The target is a HicB-like antitoxin domain-containing protein from Coprobacillaceae, possibly just one domain of the full protein.

Target sequence: MALPRKLIYPAVFSYDDGICVYFPDVDGCYSQADSTEEAFYMAKDALELVLEDYIFNMFEDAPKPSQIKDIKVESNQCVALIEVDVDKLIKRNSSKTINKTLTLPSWLNELGIKNKLNFSKILQDGIKKELGI

Its site combines a helical face (Met42, Asp45, Ala46, Leu49, Val50, Glu52, Asp53) with strands and loops (Asp16, Asp17, Cys20, Gly28 through Gln32). The binder is a 77-residue minibinder that meets this site with its second and third helices.

Starting binder: SADEEFEEFLKGLSIPELQALRKEMFANIHSLKYQIRAAQAEGADPEEIAALKRQLKDANRLFKIYEDVLNAKKRAQ

Predicted starting complex, target first:
């Protein structure tokens, strides 16, 4: 289907000694702040960091967001929606390192490993040389 | 398991002790997020970034256990 322009997830804000934010639908996405404004900023940054792992599959495997009405909260908690701009996320990560699966003749691979070569660096340099940059 | 041992350790702490631990756990999480962003910006080896992301995922898992224990202890109060 078409790539969404925005990804929106409910976040639970826990008010205690500070503000803790987590996303019920997004494992490993937590943040903490001392004010509401900071909490929103930190929650958005945490969500963006986790969602970066889905750029390469165009967000097809990204978690499905829950509806606010289905989220249970404690008395010190509330729910808010956090929005992420997909285009911004992609553009910010355009220069980020990606994994590239390649094949090498076994003798060349063994020589590289024995001499402790940085294959990633060599590949980058080779690509730049071919392009004159 | 290590997660079960951590949970049992937390259950032995008072609420003030748990609240003091909260800031330290989040400082570690914040530091890992910063390290990942810095490594990405410098074009570090993908395996280095992946290792940091695994550490962050582990830290967040432990924090979830911590929060569940704290909330359960507050409800029992």
């Amino acid at each position: 289907m078409a790539l969404p322009r925005k990804l929106i997830y409910p976040a639970v804000f826990s008010y205690d000694d500070g503000i803790c934010v987590y996303f019920p639908d997004v494992d490993g996405c937590y943040s903490q702040a001392d004010s509401t404004e900071e909490a929103f900023y930190m929650a958005k940054d945490a969500l963006e960091l986790v969602l970066e792992d889905y750029i390469f599959n165009m967000f097809e495997d990204a978690p499905k967001p829950s509806q606010i009405k289905d989220i249970k909260v404690e008395s010190n908690q509330c729910v808010a929606l956090i929005e992420v701009d997909v285009d911004k996320l992609i553009k910010r990560n355009s220069s980020k390192t990606i994994n590239k699966t390649l094949t090498l003749p076994s003798w060349l691979n063994e020589l590289g490993i024995k001499n402790k070569l940085n294959f990633s660096k060599i590949l980058q340099d080779g690509i730049k040389k071919e392009l004159g940059i | 398991s290590a997660d079960e041992e951590f949970e049992e350790f937390l259950k032995g702490l008072s609420i003030p002790e748990l609240q003091a631990l909260r800031k330290e756990m989040f400082a570690n999480i914040h530091s890992l997020k910063y390290q990942i962003r810095a490594a990405q910006a410098e074009g570090a080896d993908p395996e280095e970034i992946a290792a940091l992301k695994r550490q962050l995922k582990d830290a967040n898992r432990l924090f979830k256990i911590y929060e569940d224990v704290l909330n359960a202890k507050k409800r029992a109060q």

All structures and binding effects here come from computation, not experiment. Mutations always refer to the binder, and each variant is made from, and compared with, the best design so far.

## Variant 1: H30D, N60A

Q: Binder His30 grazes target Met42, while binder Asn60 packs on target Gly28 and Tyr30 and hydrogen-bonds to the Gly28 backbone. Are H30D and N60A expected to increase affinity?

A: Yes, an increase is expected, and both are kept. Asp30 brushes target Gln32, and Ala60 retains the packing without the hydrogen bond. These contacts do not explain the gain.

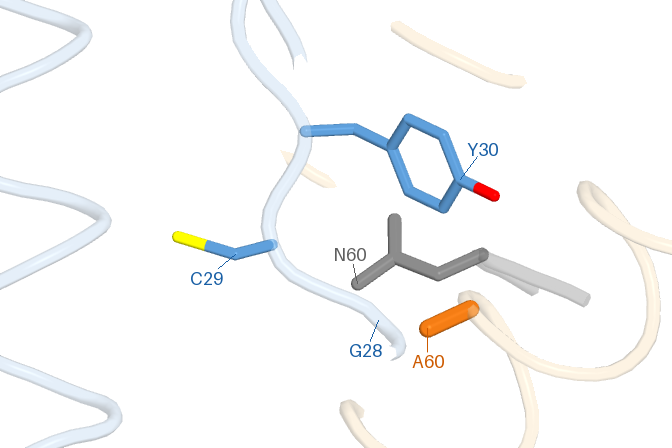
N60A beside target Gly28, Cys29 and Tyr30, with the old side chain gray, the new one orange and target residues blue. The close-ups each come from a single predicted structure, whose polar contacts are dashed; the text goes by what most predictions agree on, which may be fewer bonds.

## Variant 2: Q40K, A60V, E67K

Q: Binder Gln40 hydrogen-bonds to target Glu52, Ala60 rests on target Gly28 and Tyr30, and Glu67 skims that tyrosine. Is this variant predicted to bind worse?

A: Yes, worse. Lys40 forms salt bridges with target Glu52 and Asp53, Val60 packs as alanine did, and Lys67 hardly reaches the target. Binder Arg37 loses its bridge to Glu52 and Lys23 its bridge to target Asp17, so the new charge pairs may merely replace existing ones.

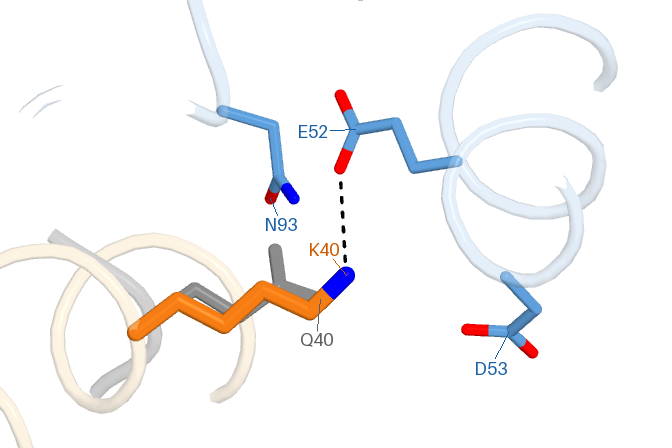
Q40K near target Glu52, Asp53 and Asn93, with the old binder laid onto the new pose.

## Variant 3: Q19Y, R37W

Q: Binder Gln19 grazes target Asp16. Binder Arg37 pairs with target Asp45 and Glu52 and lies on Leu49. Any predicted binding penalty from Q19Y and R37W?

A: Yes, a large one, and no reliable pose emerges. Bulky, neutral tryptophan cannot replace arginine's salt bridges, a plausible cause, though Tyr19 may contribute.

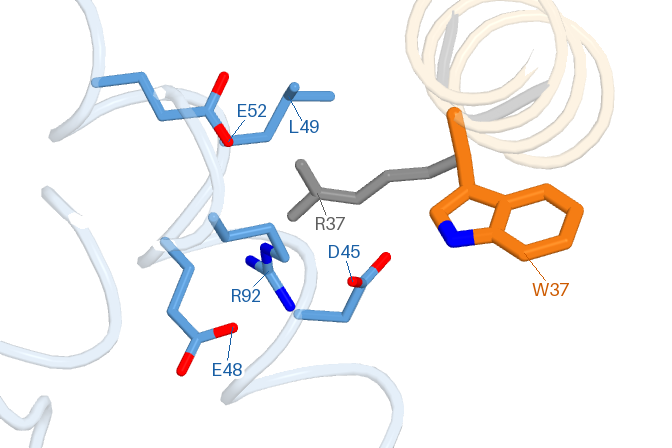
R37W near target Asp45, Leu49 and Glu52, with the variant laid onto the earlier design's pose.

## Variant 4: F26L, I36V, F63Y

Q: Binder Phe26 covers target Cys20, Tyr30, Ser31 and Gln32, Ile36 meets target Leu49, and Phe63 meets target Tyr30. Should these mutations raise predicted affinity?

A: Yes, and all three are carried forward. Leu26 packs on just Cys20 and Gln32, while Val36 and Tyr63 keep their predecessors' partners. Smaller side chains may let the helix sit more comfortably, but no single mutation can take the credit.

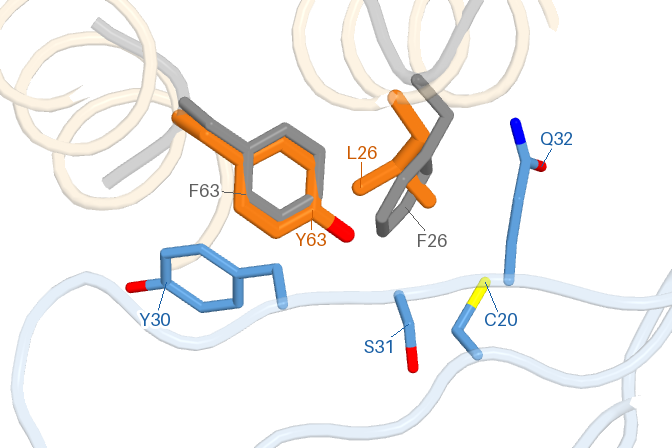
F26L and F63Y with target Cys20, Tyr30, Ser31 and Gln32.

## Variant 5: K33R

Q: Binder Lys33 hydrogen-bonds to the backbone of target Tyr30 and packs on Ala46 and Leu49. Is the K33R variant going to bind worse in the model?

A: No, it is predicted to bind better, and K33R stays. Arg33 preserves those contacts and adds a salt bridge to target Asp45. Its broad guanidinium group probably reaches the acid while its stem stays against the nonpolar patch.

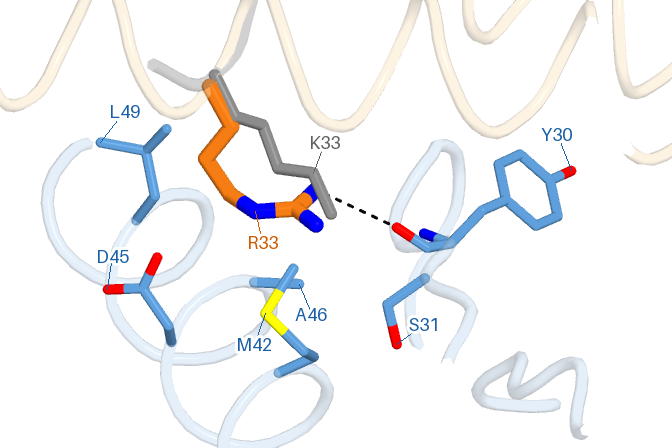
K33R among target Tyr30, Asp45, Ala46 and Leu49.

## Variant 6: R22K, A27V, K53S

Q: Binder Arg22 packs on target Cys20, Ala27 brushes target Gln32, and Lys53 pairs with target Asp53. Any predicted penalty from these mutations?

A: None, and no bonus either, so they are dropped. Lys22 adds a salt bridge to target Asp16 and Val27 packs on Gln32, but Ser53 loses touch with the target. Gains and losses may cancel.

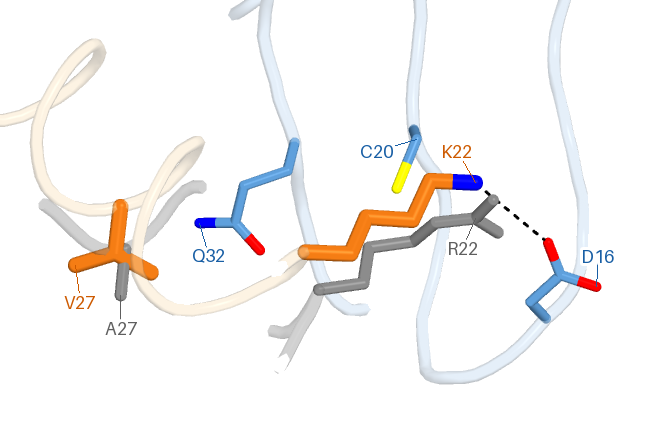
R22K and A27V near target Asp16, Cys20 and Gln32.

## Variant 7: L56F

Q: Binder Leu56 only just reaches target Leu49. Is L56F expected to increase affinity?

A: No; little change is expected, and leucine remains. Phe56 packs on target Leu49 and Val50, but binder Arg33 loses its backbone hydrogen bond and Lys53 switches from target Asp53 to Glu52. These shifts may offset the extra packing.

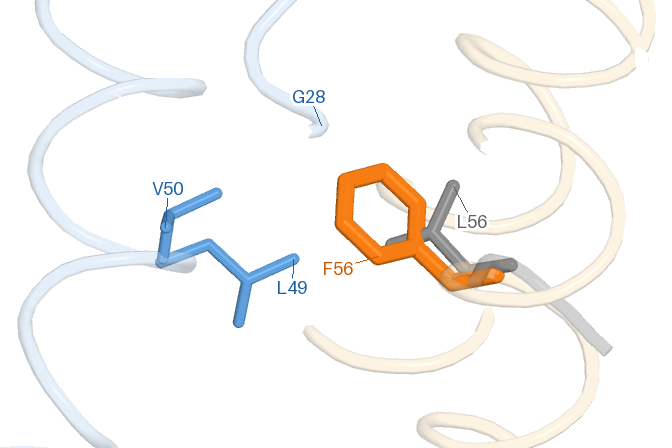
L56F beside target Gly28, Leu49 and Val50.

## Variant 8: I29M, R33I, Q40L

Q: Binder Ile29 packs on target Tyr30, Arg33 links target Tyr30, Asp45, Ala46 and Leu49, and Gln40 hydrogen-bonds to target Glu52. Is this variant predicted to bind worse?

A: Yes, much worse. Met29 still meets Tyr30, but Ile33 and Leu40 hardly contact the target. Nonpolar side chains cannot supply the lost salt bridge and hydrogen bonds, which likely explains the drop.

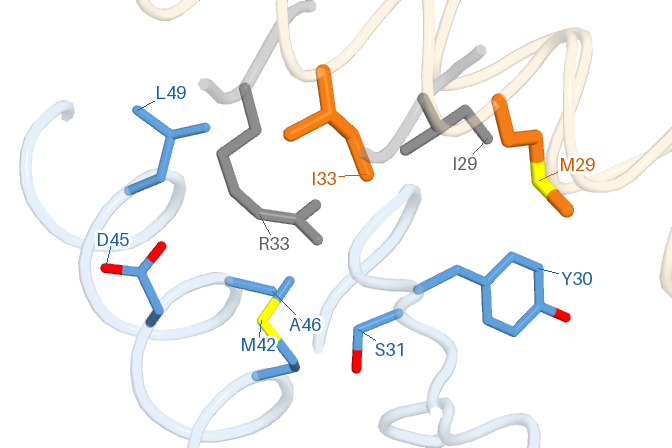
R33I and I29M near target Tyr30, Asp45, Ala46 and Leu49.

## Variant 9: R22Q, Y34F

Q: Binder Arg22 lies on target Cys20, and Tyr34 has no lasting partner. Any predicted penalty from R22Q and Y34F?

A: Neither penalty nor bonus, and neither mutation is kept. Gln22 still packs on Cys20, and Phe34 meets target Met42. The charge at position 22 seems dispensable in this design.

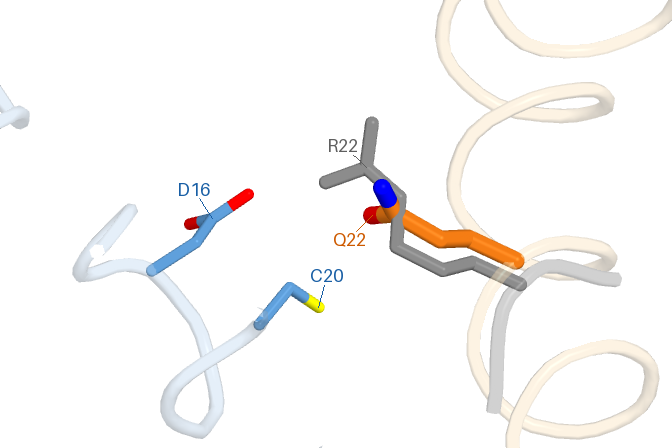
R22Q near target Asp16 and Cys20.

## Variant 10: L26Q, Q40A, K64E

Q: Binder Leu26 packs on target Cys20 and Gln32, Gln40 hydrogen-bonds to target Glu52, and Lys64 skims target Tyr30. Are these mutations expected to increase affinity?

A: No; a large decrease is expected. Gln26 hydrogen-bonds to Tyr30 and Gln32 but leaves Cys20, Ala40 cannot bond to Glu52, and Glu64 finds no steady partner. Lost nonpolar packing, the missing bond and added negative charge near an acidic site could all contribute.

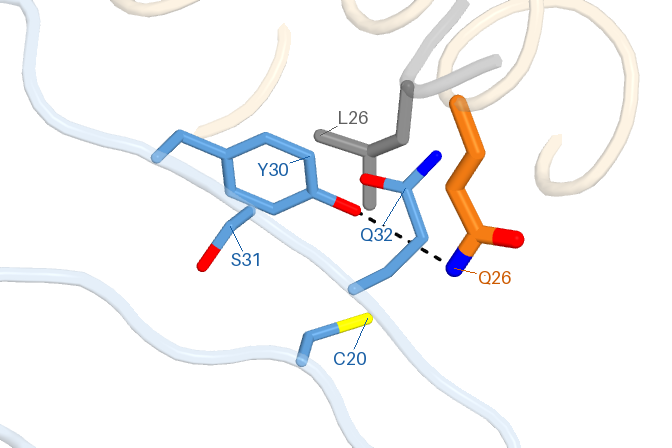
L26Q with target Cys20, Tyr30, Ser31 and Gln32.

## Variant 11: K23N

Q: Binder Lys23 makes a backbone hydrogen bond with target Gln32. Is the K23N variant predicted to bind worse?

A: Yes, worse. Asn23 keeps that bond, so direct contacts do not account for the loss. Lysine pairs with target Asp17 in some other models, suggesting that its charge helps.

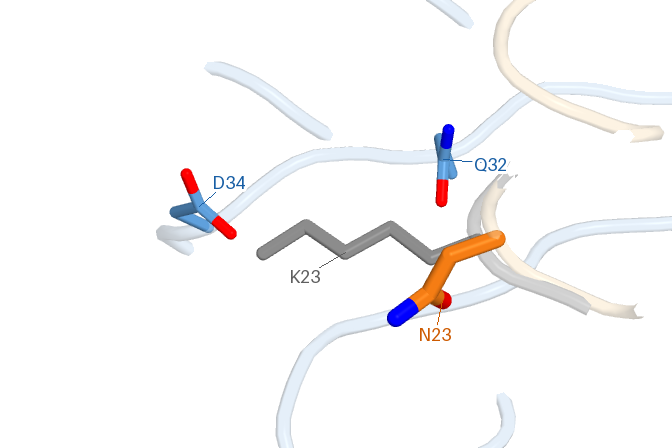
K23N near target Gln32 and Asp34.

## Variant 12: A60N

Q: Binder Ala60 rests on target Gly28 and Tyr30. Any predicted penalty from restoring asparagine?

A: None, and no bonus either, so alanine stays. Asn60 regains its hydrogen bond to the Gly28 backbone, perhaps only repaying the cost of shedding water. This hints that H30D mattered more in variant 1, although the surrounding design has since changed.

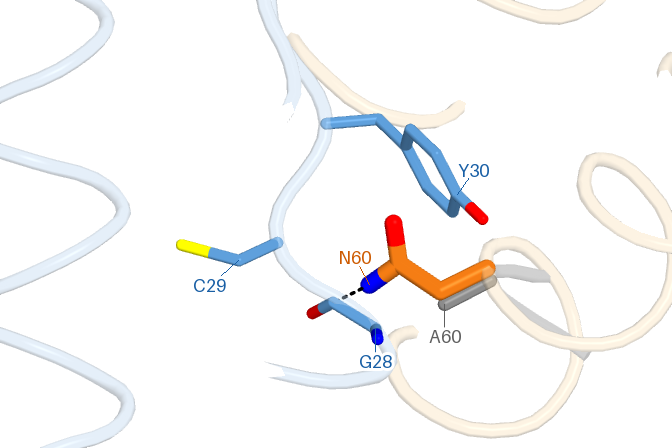
A60N beside target Gly28, Cys29 and Tyr30.

## Variant 13: Q19K, R22Q, Y63K

Q: Binder Gln19 has no steady contact, Arg22 packs on target Cys20, and Tyr63 packs on target Tyr30. Should these mutations raise predicted affinity?

A: No; it falls sharply. Lys19 pairs with target Asp16, Gln22 drifts from Cys20, and Lys63 still touches Tyr30. Since R22Q was tolerated in variant 9, losing the aromatic ring at 63 is a reasonable suspect, though Q19K is not cleared.

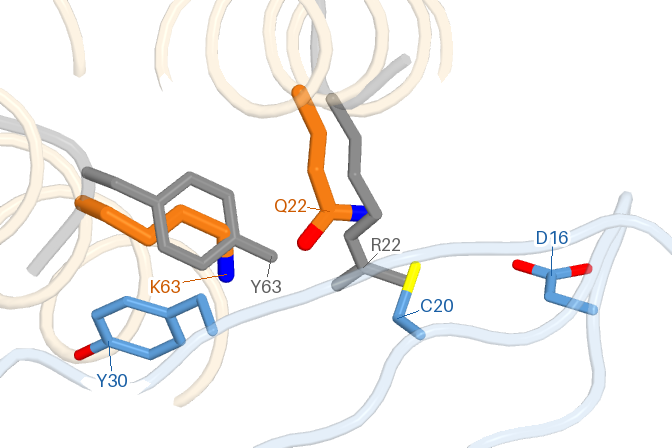
Y63K and R22Q near target Asp16, Cys20 and Tyr30.

## Variant 14: A60N, Y63F

Q: Binder Ala60 and Tyr63 both pack on target Tyr30, and Ala60 also meets Gly28. Is this variant predicted to bind worse?

A: No, about equally, and it is not adopted. Asn60 hydrogen-bonds to the Tyr30 backbone, and Phe63 packs on target Cys20 as well as Tyr30. With A60N neutral alone, the hydroxyl at 63 appears optional.

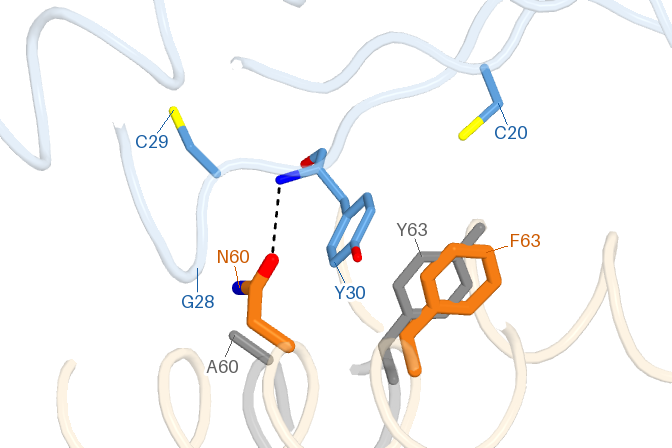
A60N and Y63F with target Cys20, Gly28, Cys29 and Tyr30.

## Variant 15: R22K, R33Q, Q40E

Q: Binder Arg22 packs on target Cys20, Arg33 links target Asp45 with the Tyr30 backbone, and Gln40 hydrogen-bonds to target Glu52. Any predicted penalty from these mutations?

A: Yes, a large penalty. Lys22 pairs with target Asp16, but Gln33 offers Asp45 only a hydrogen bond and leaves target Tyr30 and Leu49. Glu40 puts a negative charge beside Glu52. Weaker attraction and new repulsion probably act together.

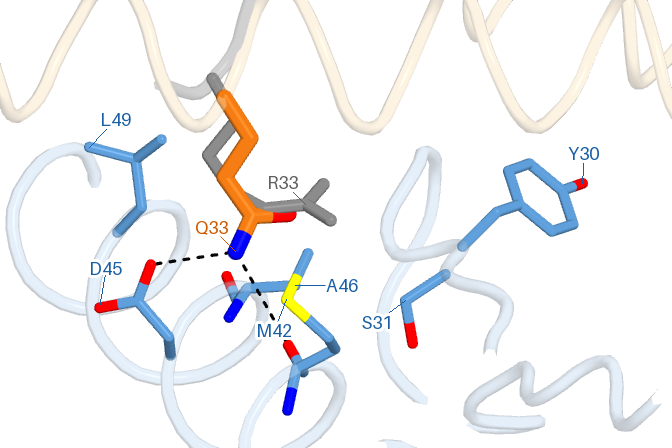
R33Q among target Tyr30, Met42, Asp45, Ala46 and Leu49.

## Variant 16: L56F, A60N, Y66R

Q: Binder Leu56 grazes target Leu49, Ala60 rests on target Gly28 and Tyr30, and Tyr66 makes no lasting contact. Are these mutations expected to increase affinity?

A: Yes, an increase is expected, and all three are kept. Phe56 packs on target Leu49 and Val50, Asn60 bonds to the Tyr30 backbone, and binder Arg22 gains hydrogen bonds to the backbone of target Asp16 and Asp17. Arg66 has no steady partner. L56F and A60N were each neutral alone, so the gain may reflect their combination or Arg66's long-range attraction to the acidic site.

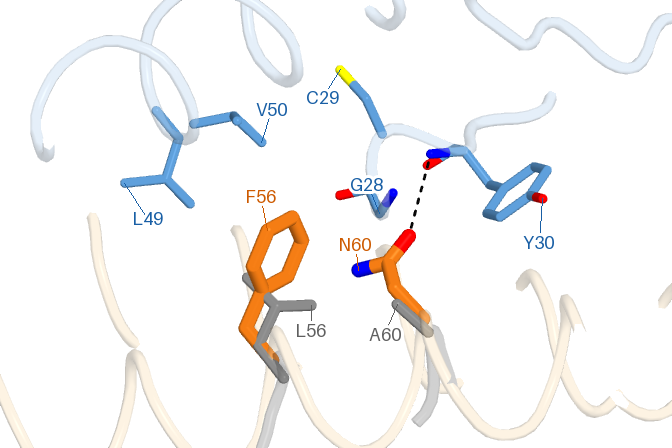
A60N and L56F near target Gly28, Tyr30, Leu49 and Val50.

## Variant 17: R22Q, L26F, N60H

Q: Binder Arg22 holds the backbone of target Asp16 and Asp17, Leu26 packs on target Cys20 and Gln32, and Asn60 bonds to the backbone of target Tyr30. Is this variant predicted to bind worse?

A: Yes, far worse. Phe26 and His60 touch more of the target's Gly28 to Gln32 stretch, but Gln22 loses the backbone bonds and binder Lys23 lets go of Asp17 and Gln32. The larger rings may push this end of the binder out of place.

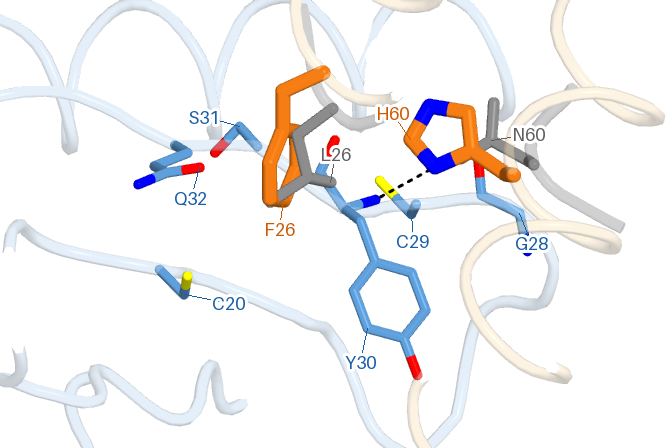
N60H and L26F with target Cys20 and Gly28 through Gln32.

## Variant 18: L26V

Q: Binder Leu26 packs on target Cys20 and Gln32. Any predicted penalty from L26V?

A: Yes, a penalty, and leucine stays. Val26 packs on target Ser31 and Gln32 but loses Cys20, probably because it is too short to span the patch.

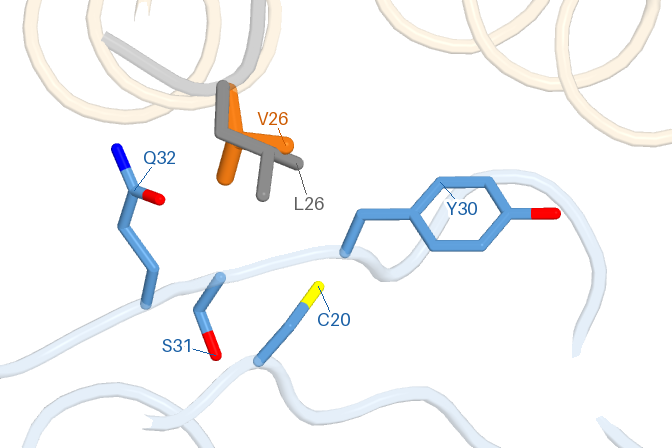
L26V with target Cys20, Tyr30, Ser31 and Gln32.

## What the predictions favor

Variant 16 is the overall best, with a confidently modelled interface and far better predicted binding than the start. It carries F26L, H30D, K33R, I36V, L56F, F63Y and Y66R.

Final binder: SADEEFEEFLKGLSIPELQALRKEMLANIDSLRYQVRAAQAEGADPEEIAALKRQFKDANRLYKIREDVLNAKKRAQ

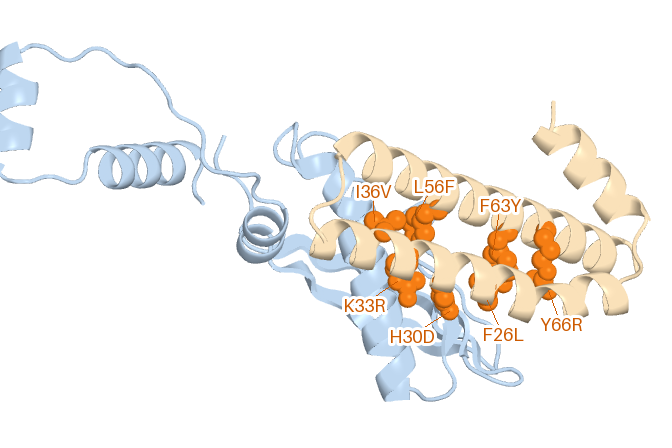
The final complex, with the target pale blue, the binder pale orange and side chains that differ from the start as orange spheres.

Against the target's acidic helix, the predictions favor long, positive side chains: binder Arg33 and Arg37 reach Asp45 while lying on Leu49, and Arg37 also pairs with Glu52. Neutral, polar Gln40 bonds to Glu52, with Lys53 and Lys57 meeting Glu52 and Asp53 respectively. Binder Val36 and Phe56 cover the nonpolar patch around target Leu49.

Across the strands and loops, they favor a medium-sized nonpolar leucine at binder position 26 against target Cys20 and Gln32, an aromatic ring at 63 against Tyr30, and alanine or asparagine at 60 beside Gly28. Binder Arg22 and Lys23 suit the loop bearing target Asp16 and Asp17.

They disfavor shortening Leu26 or replacing Lys23 with asparagine. Evidence from combined mutations also warns against removing the charge at 33 or 37, replacing Gln40, losing the ring at 63, and crowding 26 and 60 together. Extra contacts alone are a poor guide to predicted affinity, since they often come at the expense of existing ones.